# Nanobody substitutions against Immunity protein 51

The surface covered by this nanobody was a stretch of β-strands bearing aromatic side chains, bordered by loops rich in proline, glycine and charged residues. It belonged to Immunity protein 51 of a polymorphic toxin system from Micromonosporaceae. Every structure described here, and every gain, loss or unchanged result, was estimated by computation rather than measured.

Target sequence: MDHDLHTSRFSLQHRWGGGEDAFSIDQLTDLLDELDADDPEHPDVWISDNEVGYSVLAFAGSRGLVVLEDHEEVRGPRHMTGYSMAMMRNLFEMVMQGRVSEVESLPWLPGYGS

Starting nanobody: EVQLVESGGGVVQPGGSLRLSCAASGFTVSMSIMYWYRQAAGIERELIARIINEDNIRYVDSVKGRFTISRDNSENTMYLQMNSLRAEDTGLYYCAKRTFRGDKEPELIWGQGTLVTVSS

In silico complex, binder last:
Amino acid sequence: MDHDLHTSRFSLQHRWGGGEDAFSIDQLTDLLDELDADDPEHPDVWISDNEVGYSVLAFAGSRGLVVLEDHEEVRGPRHMTGYSMAMMRNLFEMVMQGRVSEVESLPWLPGYGS
Amino acid sequence: EVQLVESGGGVVQPGGSLRLSCAASGFTVSMSIMYWYRQAAGIERELIARIINEDNIRYVDSVKGRFTISRDNSENTMYLQMNSLRAEDTGLYYCAKRTFRGDKEPELIWGQGTLVTVSS
């Protein structure tokens, strides 16, 4: 009942600042809804796996851009496009479930796009 | 050693044009999220333009239609073409590169700035 206190491995970063521990899939919808507003300065939200050391970022805009970044910058950024809000939520859920091999196996391309 | 050096600022009359350059070293411009900011005297630095990739360029409303961001990968340089300049565009113009930090707000690495003065 109260075992969610050990979810510090996963964290969410909100579009207008502020991080929080990720402990429930219900948090993901509210996080991704932040992308509906136009704000060029704050283009994204993300989820991190702080134990493995990577993050998946979702960007505002019509292209459905998601990016995978290593915390230690061992590998460069990698991206996919065409992600709907539902697909972004599913991808963030995979990260939150610790499904590292599945996330890594997706068809990432180098860079932030184009 | 990541470095950003802005150039191309100067004095111009209202309605005129300038092209600013942001020469980068220690990283690849086309593999980075990059920004242009400006700062008028006594005001906080404000974003004016951001590029993630060629299909994801955004401008603040005050410069839309007048300013254009671009990159030249062979020169590892980002540009800001500024047209139809107005007095309120006067300020110190900075380029910046986003450095990702995972569970913290992104950190920006700044150039030194180039001064743009729009005056009659």

Numbering is sequential along each chain and follows no antibody scheme. Each design was built from the best nanobody so far, the parent, and compared with it.

## Glycine in place of Ile52

Glycine in place of Ile52, in CDR2, was predicted to diminish binding sharply. Isoleucine had rested against the target's Phe59 and Tyr112, whereas the variant could not be placed reliably. Removing the side chain probably left those rings uncovered.

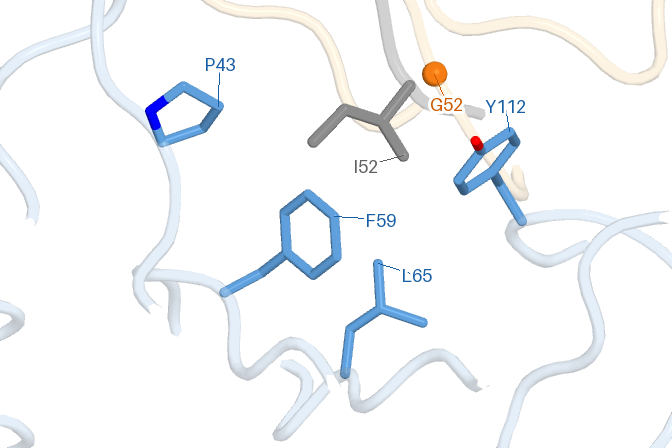
Glycine in place of Ile52, overlaid on the parent's pose, with the old residue gray, the new orange, and target residues including Phe59 and Tyr112 blue. Dashes in these pictures mark polar contacts in a single prediction; the description keeps to bonds found in a majority of the models.

## Tryptophan in place of Ile52

Tryptophan in place of Ile52 was far inferior by the score. No dependable binding mode emerged to replace isoleucine's fit against target Phe59 and Tyr112. Together with glycine, this suggested a space of closely defined size.

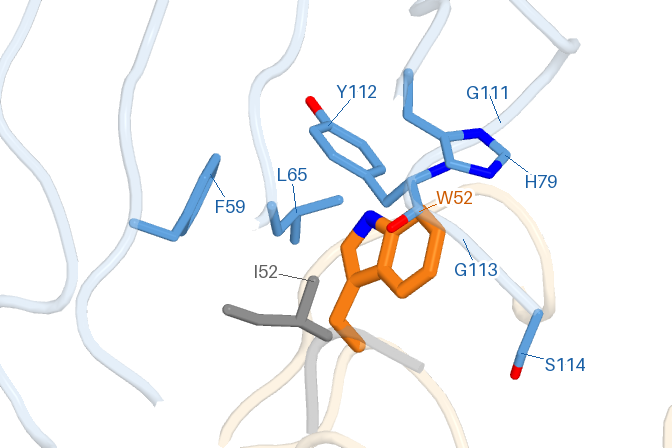
Tryptophan in place of Ile52, overlaid on the parent's pose near target Phe59, Leu65 and Tyr112.

## Leucine in place of Ile33

In CDR1, leucine in place of Ile33 was expected to hurt. Both isomers touched target Phe59 and Tyr112, but CDR3 lost contacts with target Trp46 and Gly17. Moving the side chain's branch point may have shifted how the nanobody sat.

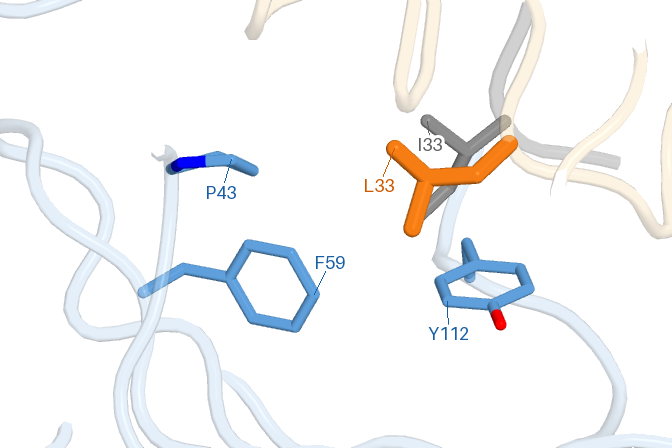
Leucine in place of Ile33, beside target Pro43, Phe59 and Tyr112.

## Arginine in place of Asn56, glycine in place of Arg101

Arginine in place of Asn56, with glycine in place of Arg101, was predicted to diminish binding greatly. CDR2's Asn56 had only grazed target Ala60 and Leu65, and CDR3's Arg101 had no consistent partner. Those sparse contacts did not explain why the variant's placement became uncertain.

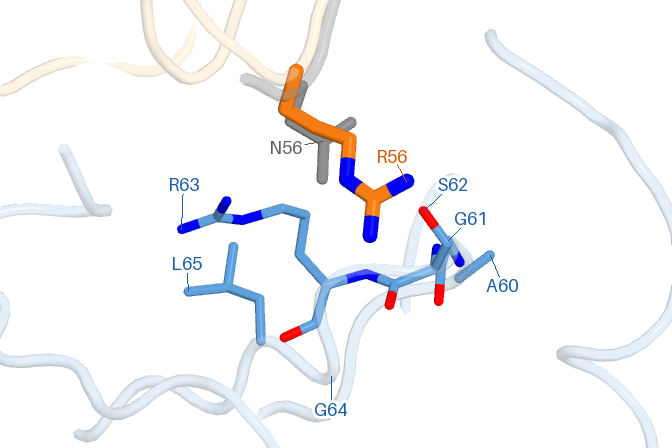
Arginine in place of Asn56, overlaid on the parent's pose near target Ala60, Arg63 and Leu65.

## Phenylalanine in place of Asn53

Phenylalanine in place of Asn53, in CDR2, was expected to hurt badly. Asparagine had hydrogen-bonded to the target's Tyr112 backbone and touched its Gly113. A phenyl ring cannot supply that bond, which may be why no convincing complex appeared.

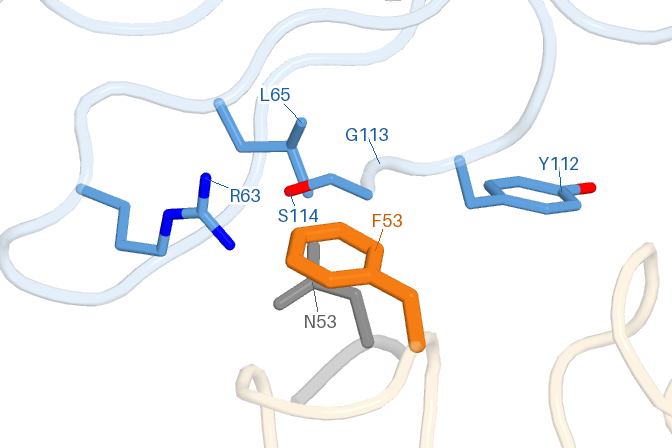
Phenylalanine in place of Asn53, near target Tyr112, Gly113 and Ser114.

## Phenylalanine in place of Arg58

Phenylalanine in place of Arg58, in CDR2, was predicted to boost binding. Both residues lay against target Pro40, but an aromatic face plausibly suited the proline ring better than a flexible, charged chain did. This design became the parent.

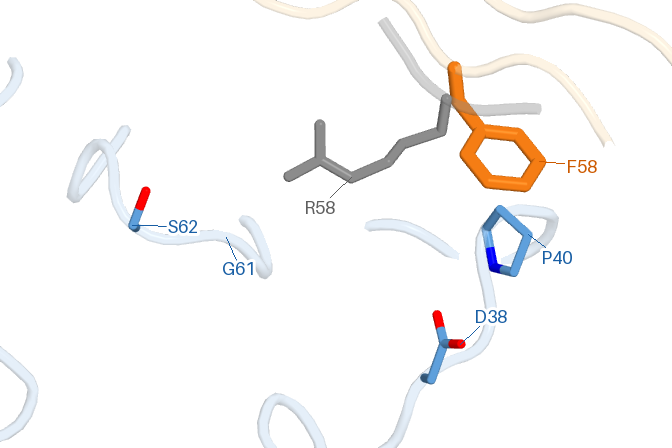
Phenylalanine in place of Arg58, near target Asp38 and Pro40.

## Methionine in place of Pro106

With methionine in place of Pro106, the design was superior by the score and was carried forward. This CDR3 position still met target Trp46, perhaps more snugly with a pliable side chain. Elsewhere, the binder's Asn53 traded packing against target Tyr112 for Ser114.

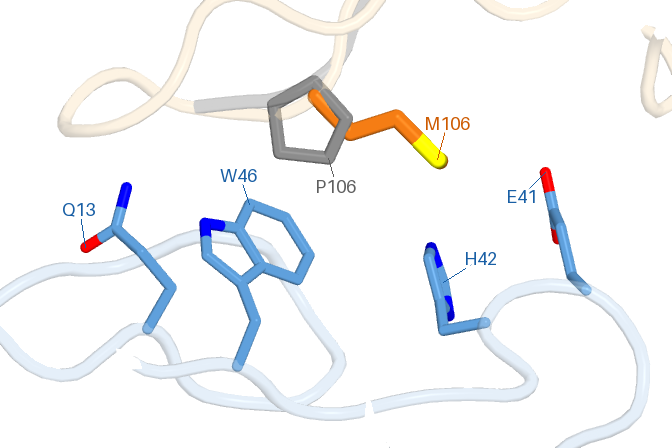
Methionine in place of Pro106, near target Gln13 and Trp46.

## Glutamate in place of Met31, phenylalanine in place of Lys104

Combining glutamate in place of Met31 with phenylalanine in place of Lys104 was expected to hurt. In CDR1, position 31 left target Pro110 and Gly111 for Pro77. In CDR3, position 104 kept its backbone bond to target Gln13 and added contact with Ser11. A charge beside prolines may have been costly, though neither substitution was tested alone.

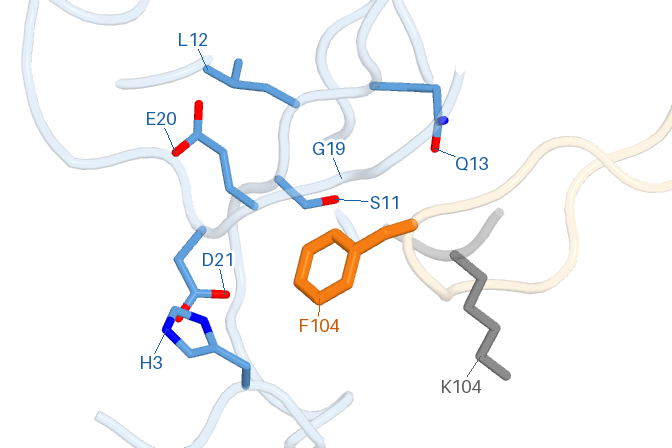
Phenylalanine in place of Lys104, near target Ser11 and Gln13, with the parent overlaid on the new pose.

## Leucine in place of Phe100

Leucine in place of Phe100, in CDR3, was inferior by the score. The ring had spanned target Trp46, Ser55, Leu57, Glu69 and His71. Leucine retained only Glu69, apparently lacking the breadth to cover that patch.

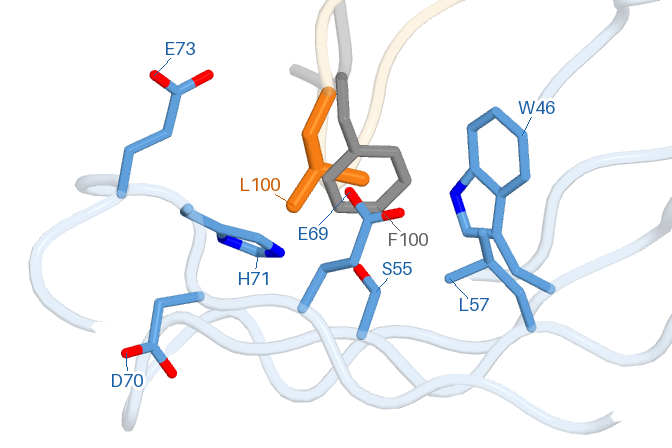
Leucine in place of Phe100, near target Trp46, Leu57 and Glu69.

## Leucine in place of Ile52, aspartate in place of Glu54

Two conservative substitutions, leucine in place of Ile52 and aspartate in place of Glu54, were predicted to diminish binding severely. Ile52 had contacted target Pro43 and Phe59, while Glu54 merely brushed target Ser114. The variant had no trustworthy orientation. Earlier results made position 52 the likelier cause, without proving it.

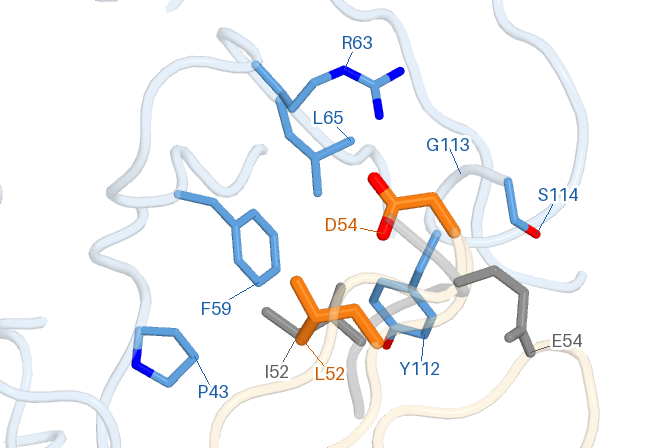
Leucine and aspartate in place of Ile52 and Glu54, overlaid on the parent's pose near target Phe59 and Ser114.

## Tyrosine in place of Asn56, proline in place of Thr99

Tyrosine in place of Asn56 and proline in place of Thr99 were together expected to help, and both entered the parent. Where asparagine had skimmed target Ala60, tyrosine hydrogen-bonded to that residue's backbone and nestled against target Phe59, Arg63 and Leu65. Position 99 still hardly reached target Glu73, but its CDR3 neighbor Phe100 gained packing and a backbone bond there.

The binder gave up Tyr37's hydrogen bond to target Glu41 and Asp55's salt bridge to target Arg63. Added aromatic contact, a stiffer loop, or both may have outweighed those losses.

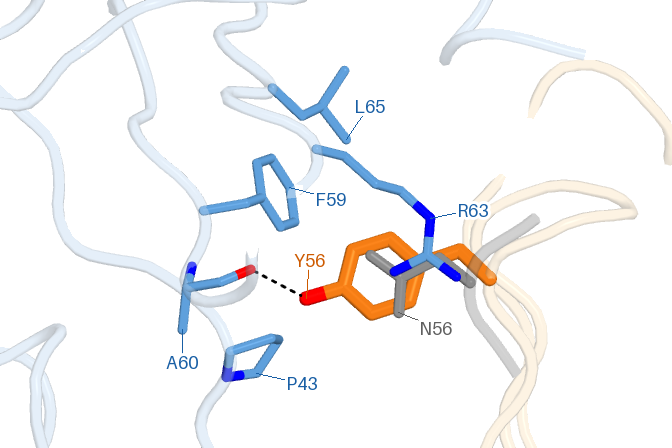
Tyrosine in place of Asn56, among target Phe59, Ala60, Arg63 and Leu65.

## Leucine in place of Ile33, revisited

On this parent, leucine in place of Ile33 was inferior by the score. It reached target Phe59 but no longer Tyr112, suggesting that isoleucine's shape bridged the rings better.

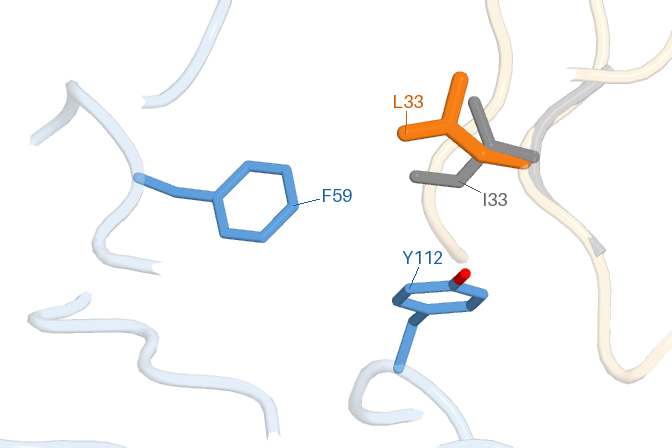
Leucine in place of Ile33, beside target Phe59 and Tyr112.

## Leucine in place of Phe100, revisited

Leucine in place of Phe100 was again predicted to diminish binding. The ring now lay along target Glu69, Glu73, Gly76 and Pro77. Leucine missed the latter two and lost the backbone bond to Glu73, which also lost its salt bridge with the binder's Lys97. Breadth seemed to matter here too.

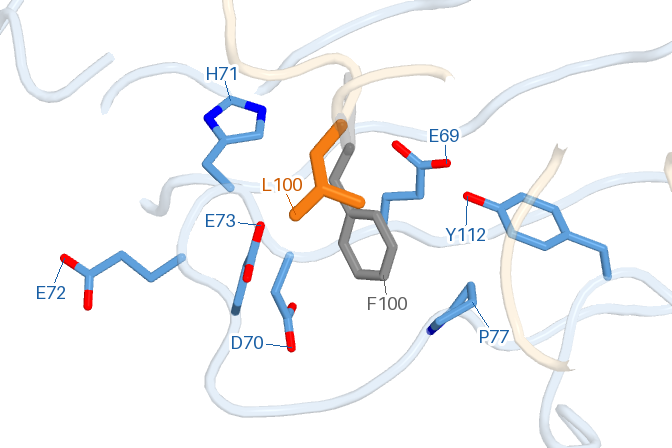
Leucine in place of Phe100, near target Glu69, Glu73 and Pro77.

## Methionine in place of Arg101

Methionine in place of Arg101 was expected to hurt considerably. In this parent, arginine formed a salt bridge with target Asp44, leaned on target Trp46 and Leu57, and made backbone bonds to target Ser55 and Glu69. Methionine preserved the packing but lost the bridge and the Ser55 bond, implying that this acidic patch favored a positive charge.

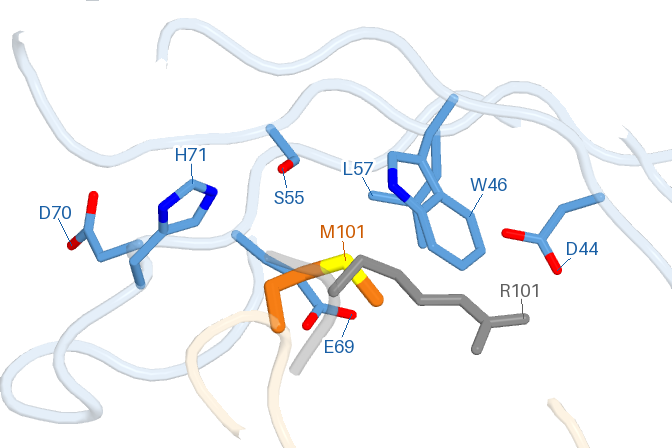
Methionine in place of Arg101, near target Asp44, Trp46 and Glu69.

## Serine in place of Asn53, glutamine in place of Arg98

A design with serine in place of Asn53 and glutamine in place of Arg98 was inferior by the score. Serine touched only target Gly113, perhaps being too short to bond with the Tyr112 backbone. Glutamine, in CDR3, gave up a salt bridge to target Asp44. This pairing could not separate the two effects.

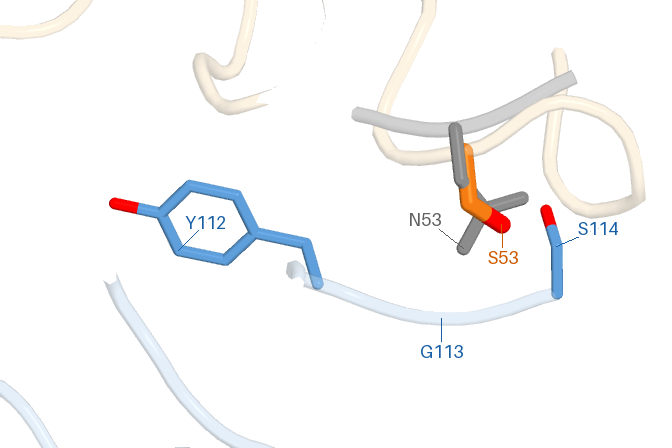
Serine in place of Asn53, beside target Tyr112, Gly113 and Ser114.

## Lysine in place of Tyr56

Lysine in place of Tyr56 was predicted to diminish binding. It kept target Phe59 and the bond to Ala60's backbone, but lost target Arg63 and Leu65. A slender cation probably suited that arginine's neighborhood less than a ring did. The binder's Arg101 also lost its bridge to target Asp44.

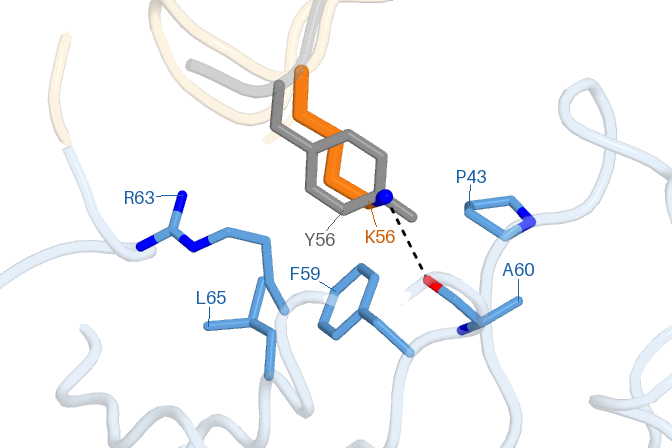
Lysine in place of Tyr56, near target Phe59, Ala60 and Arg63.

## Leucine in place of Phe100, glycine in place of Asp103

Pairing leucine in place of Phe100 with glycine in place of Asp103 was expected to hurt. Leucine again fell short of target Gly76 and Pro77, while position 103 lost its backbone bond to target Gln13 and only brushed His71. Any added CDR3 flexibility apparently failed to compensate for the missing ring.

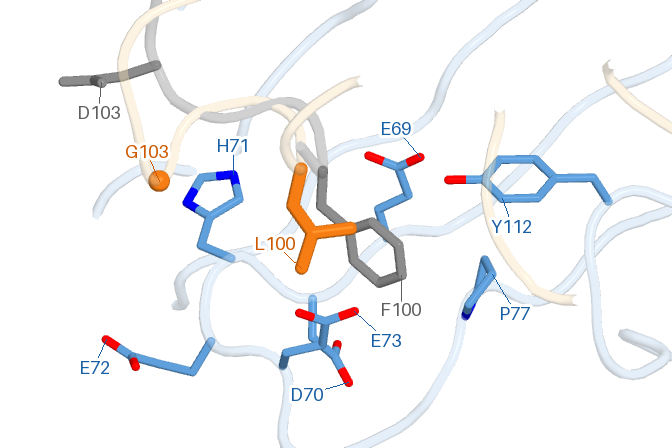
Leucine and glycine in place of Phe100 and Asp103, with target Glu69, His71 and Glu73.

## Isoleucine in place of Gly102, glycine in place of Asp103

Isoleucine in place of Gly102, alongside glycine in place of Asp103, was inferior by the score. These CDR3 positions lost their backbone bonds to target Trp46, Ser48 and Gln13, and isoleucine met target His71 instead. Its bulk may have held the loop away, though either substitution could have contributed.

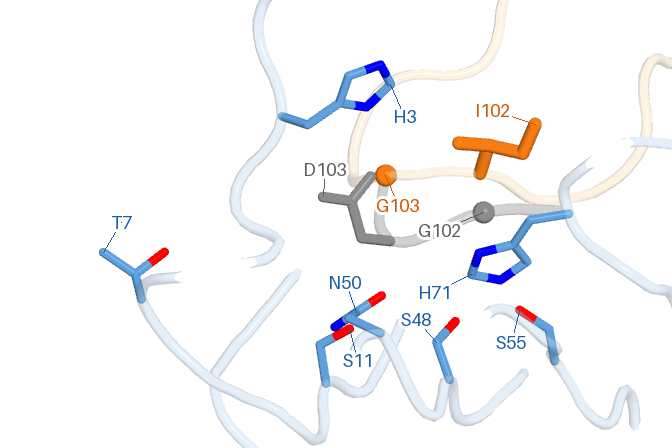
Isoleucine and glycine in place of Gly102 and Asp103, near target Ser48 and His71.

## Glutamine in place of Arg98

Glutamine in place of Arg98 left predicted binding essentially unchanged, and the parent was retained. This position's salt bridge to target Asp44 vanished, possibly offset as the binder's Asp55 regained its bridge to target Arg63. That pointed to Ser53 as the likelier liability in the earlier pair.

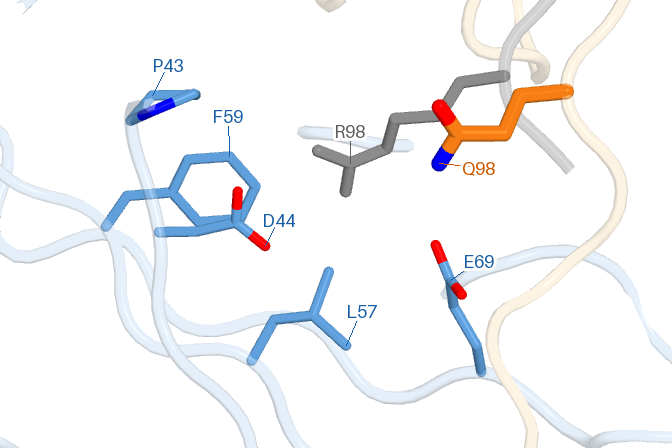
Glutamine in place of Arg98, near target Asp44, Leu57 and Phe59.

## What the target wanted from a binder

The best design carried Tyr56, Phe58, Pro99 and Met106. It was far superior to the start by the score, and its interface was confidently predicted.

Final nanobody: EVQLVESGGGVVQPGGSLRLSCAASGFTVSMSIMYWYRQAAGIERELIARIINEDYIFYVDSVKGRFTISRDNSENTMYLQMNSLRAEDTGLYYCAKRPFRGDKEMELIWGQGTLVTVSS

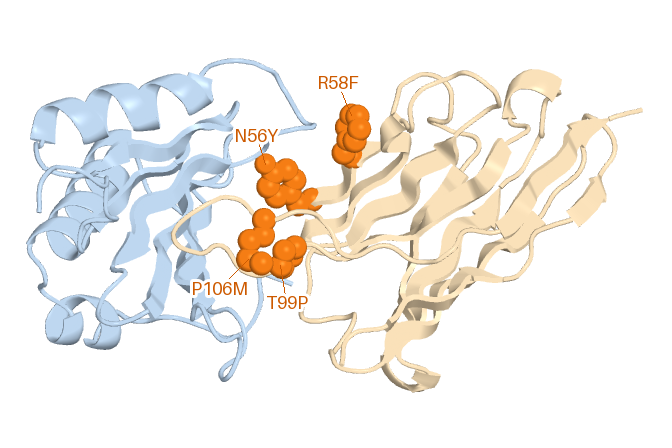
The final complex, with the target pale blue, the nanobody pale orange, and side chains differing from the start as orange spheres.

The predictions favored isoleucines at binder positions 33 and 52 against target Phe59 and Tyr112, with Asn53 bonding to the adjoining target backbone. They favored aromatic rings at binder position 58 over target Pro40, at 56 beside target Arg63 and Leu65, and at 100 along the target's Glu69–Pro77 stretch.

Elsewhere in CDR3, they favored a positive Arg101 beside target Asp44, and Gly102 and Asp103 lying close enough for backbone bonds. Met106 was expected to help when introduced, although its contact with target Trp46 did not persist, and Pro99 was never assessed alone. Arg98 appeared replaceable.

The substitutions to avoid, by these predictions, were those that resized or rebranched the two isoleucines, removed Asn53's hydrogen bond, traded the aromatic rings for aliphatic chains, or neutralized Arg101.